Designing a nanobody against Arabidopsis RRP4

The target is the exosome complex component RRP4 homolog (RRP4) from Arabidopsis thaliana.

Target sequence: MVMRKLQLPLSQTQKVRFERAIERLQSLSSSANSDASVIVTDSIPVNHDDAFLKGHGTSEVDGELLATVCGVVERVDKLVYVRTLRARYKPEVGDIVVGRVIEVAQKRWRVELNFNQDGVLMLSSMNMPDGIQRRRTSVDELNMRNIFVEHDVVCAEVRNFQHDGSLQLQARSQKYGKLEKGQLLKVDPYLVKRSKHHFHYVESLGIDLIIGCNGFIWVGEHVEVRDPMAIDDQKDEEMISSSSTGKEQSHIPLETRQTICRIGNAIRVLSNLGFTVTLEVIMETVNLSNSKNIDIHDMLGSEFHVVVAENEAERRRTKRKK

Starting nanobody, numbered sequentially along the chain: QVQLVESGGGLVQAGGSLRLSCAASGRTFSYYGMAWFRRAPGKEREFVAAITWSGDSTFYTDSVKGRFTISRDHAKNTVSLQMNSLRPEDTAVYYCAAQSYWLEDYSEYDYWGQGTRVTVSA

The predicted pose of the binder on its target:
């Protein structure tokens, strides 16, 4: 999903609240703000003695040119406009990424990652579904669609760069592979920071959260990593047989679906506001929605965006005093 | 708590076109995944087309690809199905459906409309 323009139908009260929250956030980060980067309501310096043209993402209020979207101010001749940050993913070897399969090709899958070119996951660069390390055969090539098909969401690691500039991916750990029973969220890569931990388990909710370095985020039902030896030793064959018939395995409890959607909507709101997306901020936003008694269906509304902006301003103020 | 109301059905000659519309009420529409299904006489309900809540991905059953187009309008809280090059086998009651808690690989639909009849004469 491409970054959304922030077009909220705000009431006058909501506008005042939102503007106050934004002003507070700006004051807390004023030393970092340059003349090239702006957020909503930032003043854009212009020489009023010279003729200039207002472009996209700008609005004139009381003789002052203001940004109406987040982005980078650009000046071409007399035109002043804000180009939204559509920064593509800038890969590094070892990055954890989440992507969507767009093609099943010979011996490889192409994966969309918001990069200049697609990611390439070779059949030889992943664990086989049976878990046995072996040379890939012609039968394996014919059965590639049993592993991944178009539109599947996958988690992988950046292994290298190919000569043509494409990304070579690998998925040789049990934590990589196909992602099911969840949502894929696409945020701009600059909202995600590389860290030690991109895989998160929210145990209290039974949810896995994978924050890809490319800005693709997965929220899904927790999946236990299987240990084949532990399963084979003591597990009831009835359990294994039941899973092999498999027909009811697609059901996800309503509570779990609601939780995934609430977390997903929290990420969408944070992305719309241009806030850095971390586990801490996501969960604070989820908790805020619960404490304000905001229904999942209302989280993408104007009021909750204002509430989240206000909360972030207060969170940063409080954090500063510690 | 979502109510779905279909409209735009009717009688049309083979080769003709119809545009179905589905209006949602009661809740914020922008969050739902939406789909069209159809049920021909004596047959089970079958999938026709789906659109993601963002509108950026669409899916079609093979028999309608290239002829039918699904679209949505968040401002009007509507989903539309433009049906071109209609054939007698497209004759069915068409149902609008919605997913409240959309997931990438979840195919169950929580809300259904009453249906609108489409009849394609030879």
């Amino acid at each position: 999903m491409v970054m959304r323009k922030l077009q909220l139908p705000l009431s006058q009260t909501q506008k005042v609240r939102f503007e106050r929250a934004i002003e507070r956030l700006q004051s807390l980060s004023s030393s970092a703000n340059s003349d090239a980067s702006v957020i909503v309501t930032d003043s854009i310096p212009v020489n009023h003695d010279d003729a200039f043209l207002k472009g996209h993402g700008t609005s004139e209020v009381d003789g002052e040119l203001l940004a109406t979207v987040c982005g980078v101010v650009e000046r071409v001749d007399k035109l002043v406009y804000v180009r939204t940050l559509r920064a593509r993913y800038k890969p590094e070897v070892g990055d954890i990424v989440v992507g969507r399969v767009i093609e099943v090709a010979q011996k490889r899958w192409r994966v969309e990652l918001n990069f200049n070119q697609d990611g390439v996951l070779m059949l030889s660069s992943m664990n086989m579904p049976d878990g046995i390390q072996r040379r890939r055969t012609s039968v394996d090539e014919l059965n590639m669609r049993n592993i991944f098909v178009e539109h599947d969401v996958v988690c992988a690691e950046v292994r290298n760069f190919q000569h043509d500039g494409s990304l070579q991916l690998q998925a040789r750990s049990q934590k990589y592979g196909k992602l099911e029973k969840g949502q894929l969220l696409k945020v701009d890569p600059y909202l995600v920071k590389r860290s030690k931990h991109h895989f998160h388990y929210v145990e209290s909710l039974g949810i896995d959260l994978i924050i890809g370095c490319n800005g693709f985020i997965w929220v899904g039902e927790h999946v236990e990593v299987r240990d084949p030896m532990a399963i084979d030793d003591q597990k009831d064959e009835e359990m294994i047989s039941s899973s092999s018939t498999g027909k009811e395995q697609s059901h996800i409890p309503l509570e779990t679906r609601q939780t995934i959607c609430r977390i997903g909507n929290a990420i969408r709101v944070l992305s719309n506001l241009g806030f850095t997306v971390t586990l801490e901020v996501i969960m604070e936003t989820v908790n805020l929605s619960n404490s304000k008694n905001i229904d999942i269906h209302d989280m993408l509304g104007s009021e909750f965006h204002v509430v989240v902006a206000e909360n972030e301003a207060e969170r940063r103020r409080t954090k500063r005093k510690k | 708590q979502v109510q779905l109301v279909e409209s735009g059905g009717g009688l049309v000659q083979a080769g003709g076109s119809l545009r179905l519309s589905c209006a949602a009420s009661g809740r914020t529409f922008s969050y739902y995944g939406m789909a069209w299904f159809r049920r021909a006489p004596g047959k089970e309900r079958e999938f026709v087309a789906a659109i993601t809540w963002s509108g950026d991905s669409t899916f079609y059953t093979d028999s309608v690809k290239g002829r039918f187009t699904i679209s949505r309008d968040h401002a009007k809280n509507t989903v539309s199905l433009q049906m071109n090059s209609l054939r007698p086998e497209d004759t069915a009651v068409y149902y609008c459906a919605a997913q409240s808690y959309w997931l990438e690989d979840y195919s169950e639909y929580d809300y259904w409309g009453q249906g609108t009849r489409v009849t394609v004469s030879a």

All structures here are computed rather than measured, so every effect on binding is a prediction.

Variant 1. Following E104F and D105T in CDR3, the complex is predicted to be slightly less stable. Binder E104 forms a salt bridge with target R100 and lies against V153, Q183, L184 and W218. Phenylalanine gives up the bridge, keeps V153 and W218, and pairs its backbone with target K181 as well as G182. Threonine removes a negative charge beside target E180. The nanobody also shifts, and its Y101 loses a hydrogen bond to target Q258. The losses may narrowly outweigh the gains, and the starting design remains the parent.

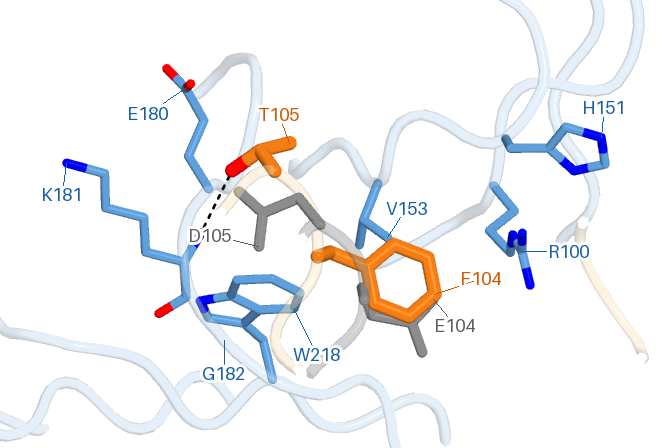
E104F and D105T near target R100, V153, E180 and W218, with old side chains in gray, new ones in orange and target residues in blue. Throughout, dashed lines are the polar contacts of just the one model drawn; the text goes by what most predictions agree on, which may be fewer bonds.

Variant 2. The S100P variant, altered in CDR3, is predicted to bind far less tightly than the parent. The serine only grazes target H297, yet with proline the nanobody cannot be placed reliably. So small a contact does not explain the loss. Proline restricts the backbone, which may be costly in this particular loop sequence.

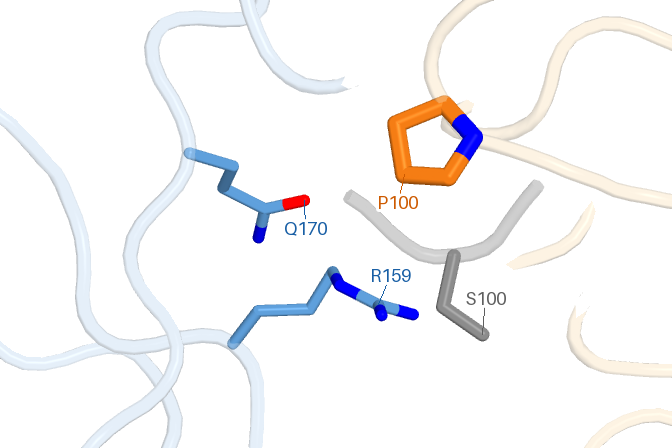
S100P near target R159 and Q170, with the parent overlaid on the variant's pose.

Variant 3. With S57Y and F59Y in CDR2 and S100E in CDR3, the nanobody is expected to bind more strongly than the parent. Binder Y57 reaches target R100 and K186, where serine had no lasting contact. Y59 keeps the ring contact with target H151 and adds a hydrogen bond to R100. Binder E100 rests against target H297 and hydrogen-bonds to it. Any of these longer side chains could contribute, and all three pass into the new parent.

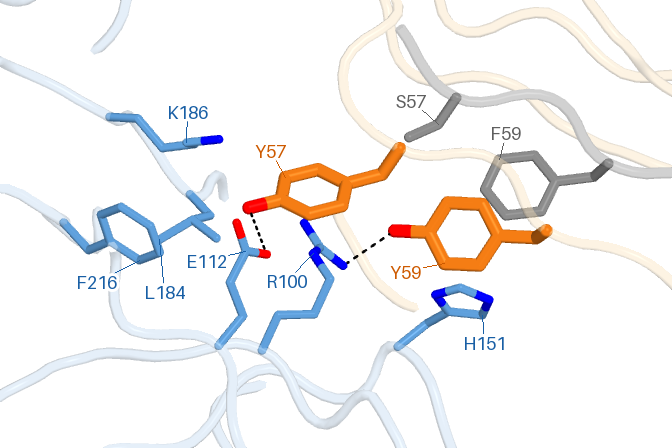
S57Y and F59Y beside target R100, H151 and K186.

Variant 4. For Y57E, Y59F and E100P, the predicted verdict is a severely impaired binder. The mutations remove the ring lying on target R100 and K186, the hydroxyl bonded to R100 and the carboxylate bonded to H297. No dependable binding arrangement emerges. Proline is a suspect because variant 2 behaves similarly, but it is not isolated here.

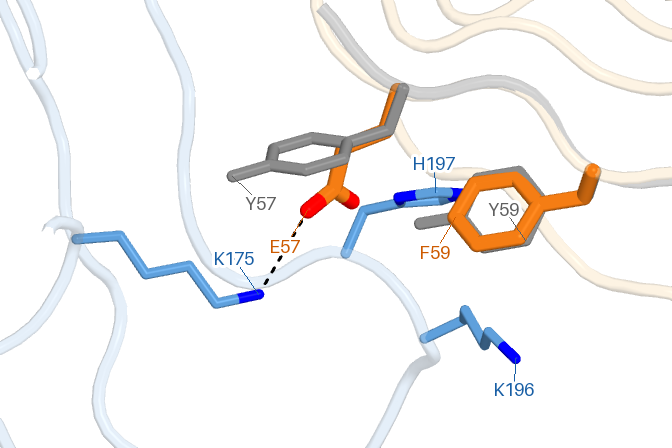
Y57E and Y59F near target K175, K196 and H197, with the parent overlaid on the variant's pose.

Variant 5. Following L103H in CDR3, the modeled complex is much less stable. The leucine sits among target K181, G182, I252, R257 and I260, and with histidine the nanobody has no well-defined position. A polar, flat ring probably fits poorly where a hydrophobic side chain meets two isoleucines. The parent keeps L103.

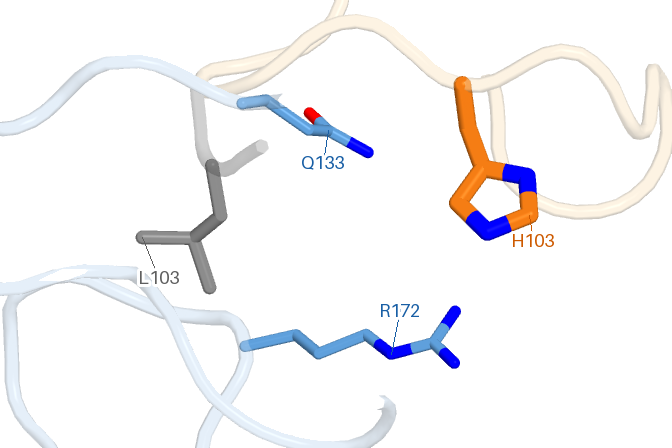
L103H near target Q133 and R172, with the parent superimposed on the variant's pose.

Variant 6. The variant carrying the CDR2 reversions Y57S and Y59F is predicted to bind about as tightly as the parent. Serine only brushes target R100, while phenylalanine stays on H151 but cannot hydrogen-bond to R100. Elsewhere, binder Y106 gains contacts with target K181, H251 and I252, and binder W102 and L103 lose some packing. This variant differs from the start only by S100E, which suggests that the glutamate supplies most of the gain in variant 3. The parent retains both tyrosines.

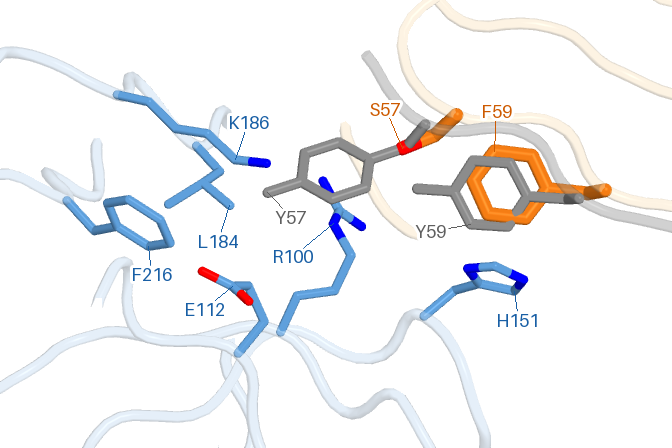
Y57S and Y59F beside target R100, H151 and K186.

Variant 7. The Y57S, E100S and E104F variant is expected to show weaker binding than the parent. Neither serine holds a contact, so position 57 lets go of target R100 and K186, and position 100 lets go of H297. Binder F104 trades the salt bridge for packing against target H151, D152, V153 and W218. Given variant 6, losing binder E100 is a plausible cause, although the effect of F104 cannot be separated.

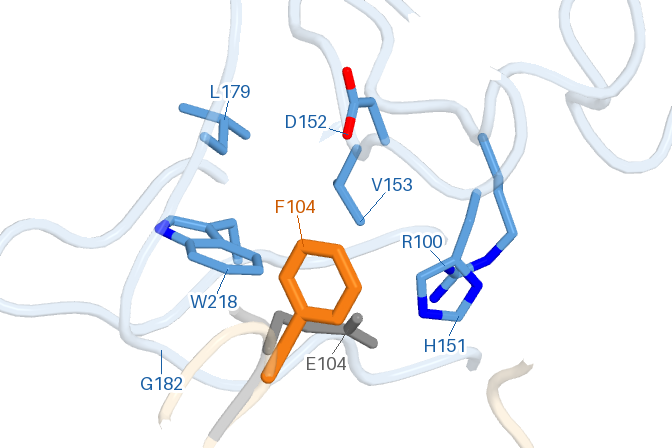
E104F among target R100, H151, D152, V153 and W218.

Variant 8. For T52S in CDR2 with E104F and D105G in CDR3, the predicted verdict is a greatly improved binder. Position 52 has no lasting contact before or after. Binder F104 gives up the bridge to target R100, covers the hydrophobic V153, L184 and W218 along with Q183, and pairs its backbone with K181 and G182. Glycine removes the charge next to target E180. Binder Y31 also gains packing on target C261 and a hydrogen bond to N265, while binder Y59 and E100 lose their bonds to target R100 and H297. Since F104 also appears in the weaker variants 1 and 7, its value seems to depend on context; perhaps a flexible glycine helps the ring settle. All three mutations enter the new parent.

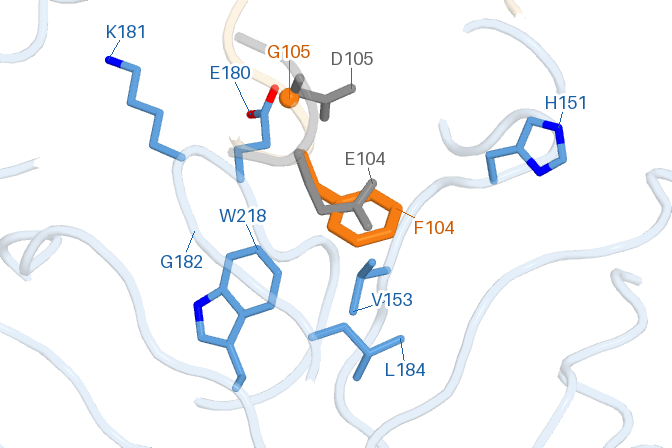
E104F and D105G with target V153, E180, K181, G182, L184 and W218.

Variant 9. Following W53D and Y57E in CDR2 and E100P in CDR3, the complex is predicted to be about equally stable. Aspartate loses the tryptophan's packing on target Q183 and C261. Binder E57 replaces ring contacts on target R100 and H151 with a salt bridge to R100. Proline loses contact with target L254 but preserves the backbone hydrogen bond to R257. In contrast to variants 2 and 4, proline is tolerated, possibly because CDR3 now carries F104 and G105. The parent is unchanged.

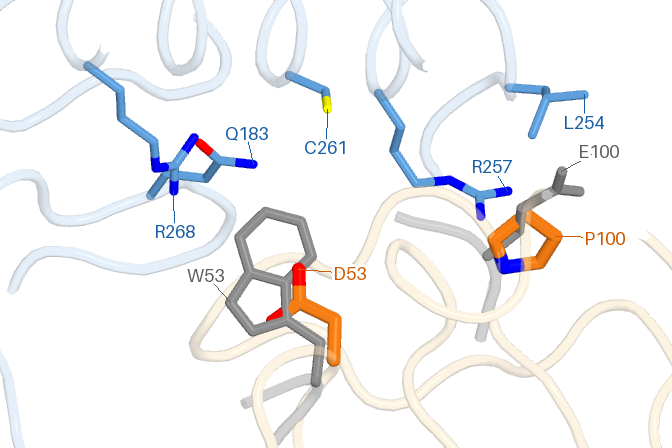
E100P and W53D with target Q183, L254, R257 and C261.

Variant 10. The variant combining Y32H in CDR1 with W53D and E100P is predicted to bind more tightly than the parent. Neither residue at position 32 steadily touches the target. D53 again sheds the tryptophan's contacts, and P100 keeps the backbone bond to target R257, so the contacts do not explain the gain. Comparison with variant 9 points to introducing H32, retaining Y57, or both. This variant becomes the parent.

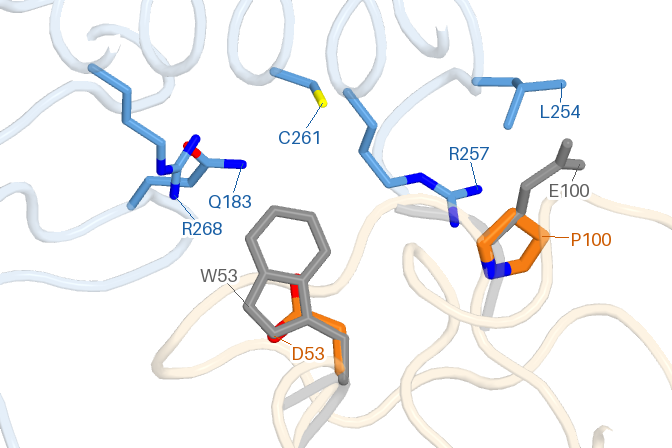
E100P and W53D near target Q183, R257, C261 and R268.

Variant 11. With Y31H and H32Y in CDR1 and Y111S in CDR3, the nanobody is expected to bind more weakly than the parent. Binder H31 still meets target H297 but loses the tyrosine's packing on C261 and hydrogen bond to N265. Positions 32 and 111 make no persistent contact in either form. Histidine's shorter reach is a reasonable explanation, though reverting position 32 may also matter.

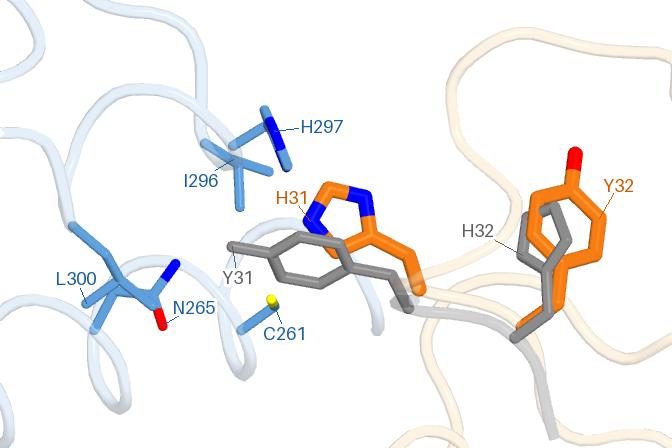
Y31H and H32Y near target C261, N265 and H297.

Variant 12. For Y111S alone, the predicted verdict is an equivalent binder. Neither side chain engages the target, which suggests that the loss in variant 11 comes from its CDR1 mutations. The parent keeps Y111.

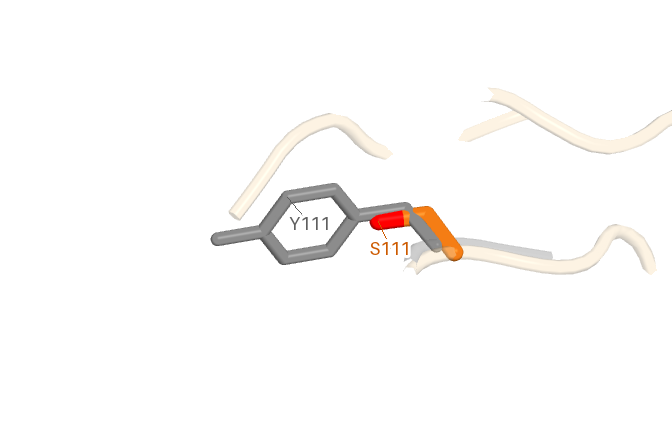
Y111S, with no target residue near enough to be drawn.

Variant 13. Following Y106W and E108T in CDR3, the modeled complex is less stable. Tryptophan lies against the same target residues as tyrosine: K181, H251, I252 and R257. However, hydrogen bonds to H251 and the I252 backbone give way to one with the S250 backbone. Binder T108 only skims target E248 and H251. Elsewhere, binder Y101 loses its packing on target H297, while Y31 gains contact with target I296. The site probably suits the tyrosine hydroxyl, but neither mutation is tested alone.

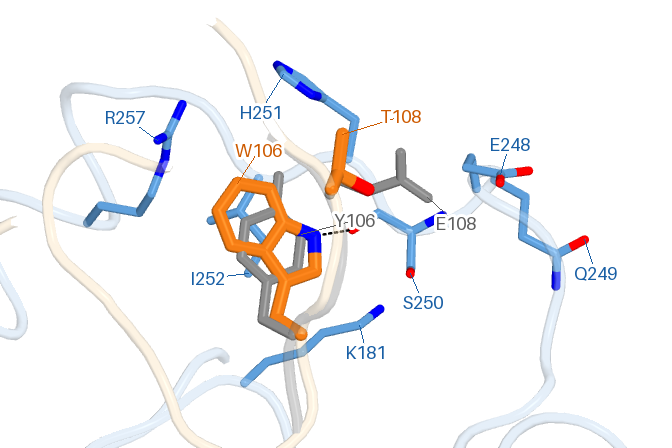
Y106W and E108T among target K181, E248, S250, H251, I252 and R257.

Variant 14. The H32Y, D53E and Y111S variant is predicted to bind far less tightly than the parent. The longer E53 reaches target R268 to form a salt bridge, while positions 32 and 111 still lack steady contacts. Meanwhile, binder Y31 loses target C261 and N265, and binder Y57 loses target H151. The new bridge apparently fails to compensate. Because Y111S is neutral alone, D53E, H32Y or their combination is the likelier cause.

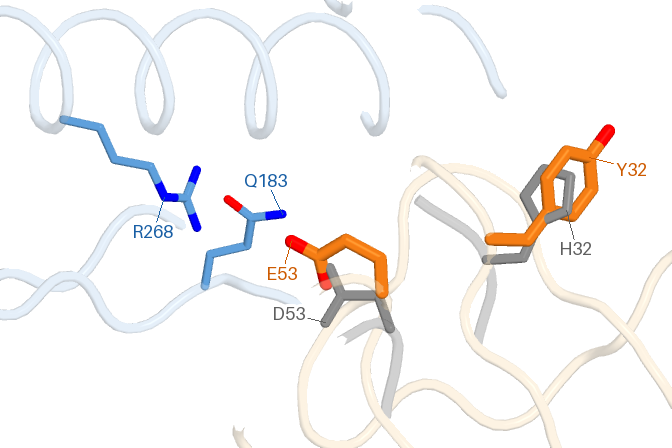
D53E and H32Y with target Q183 and R268.

The best design overall is variant 10, with a confidently modeled interface and much stronger predicted binding than the start. It carries Y32H, T52S, W53D, S57Y, F59Y, S100P, E104F and D105G.

Final sequence: QVQLVESGGGLVQAGGSLRLSCAASGRTFSYHGMAWFRRAPGKEREFVAAISDSGDYTYYTDSVKGRFTISRDHAKNTVSLQMNSLRPEDTAVYYCAAQPYWLFGYSEYDYWGQGTRVTVSA

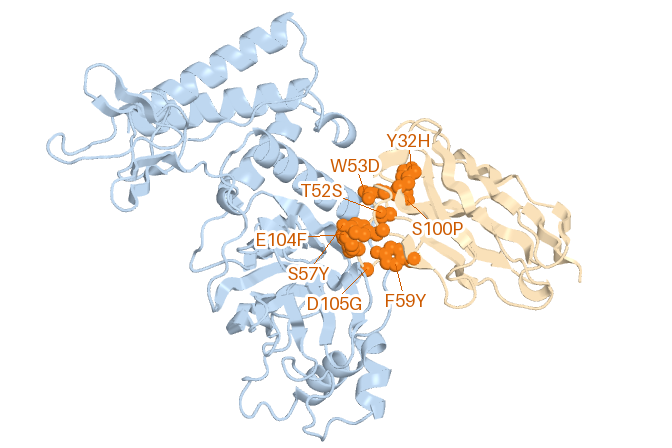
The whole final complex, with the target in pale blue, the binder in pale orange and side chains that differ from the start as orange spheres.

The predictions favor an interface carried by CDR3. Binder Y101 spreads an aromatic ring across target L254, R257, Q258, C261, I296 and H297, and binder D110 forms a salt bridge with R257, though neither position is varied. Position 103 favors hydrophobic leucine near target I260. Position 104 favors phenylalanine on target V153, L184 and W218 when accompanied by binder G105 and S52. Position 106 appears to prefer tyrosine, which both packs and hydrogen-bonds at target H251 and I252.

Outside CDR3, the predictions favor tyrosine at position 31, reaching target C261 and N265, with histidine beside it at 32. Positions 57, 59 and 111 look more permissive. They argue against histidine at 103, and against gaining a salt bridge at 53 at the expense of the Y31 contacts. Proline at 100 calls for care, since it is tolerated only in designs that already carry S52, F104 and G105.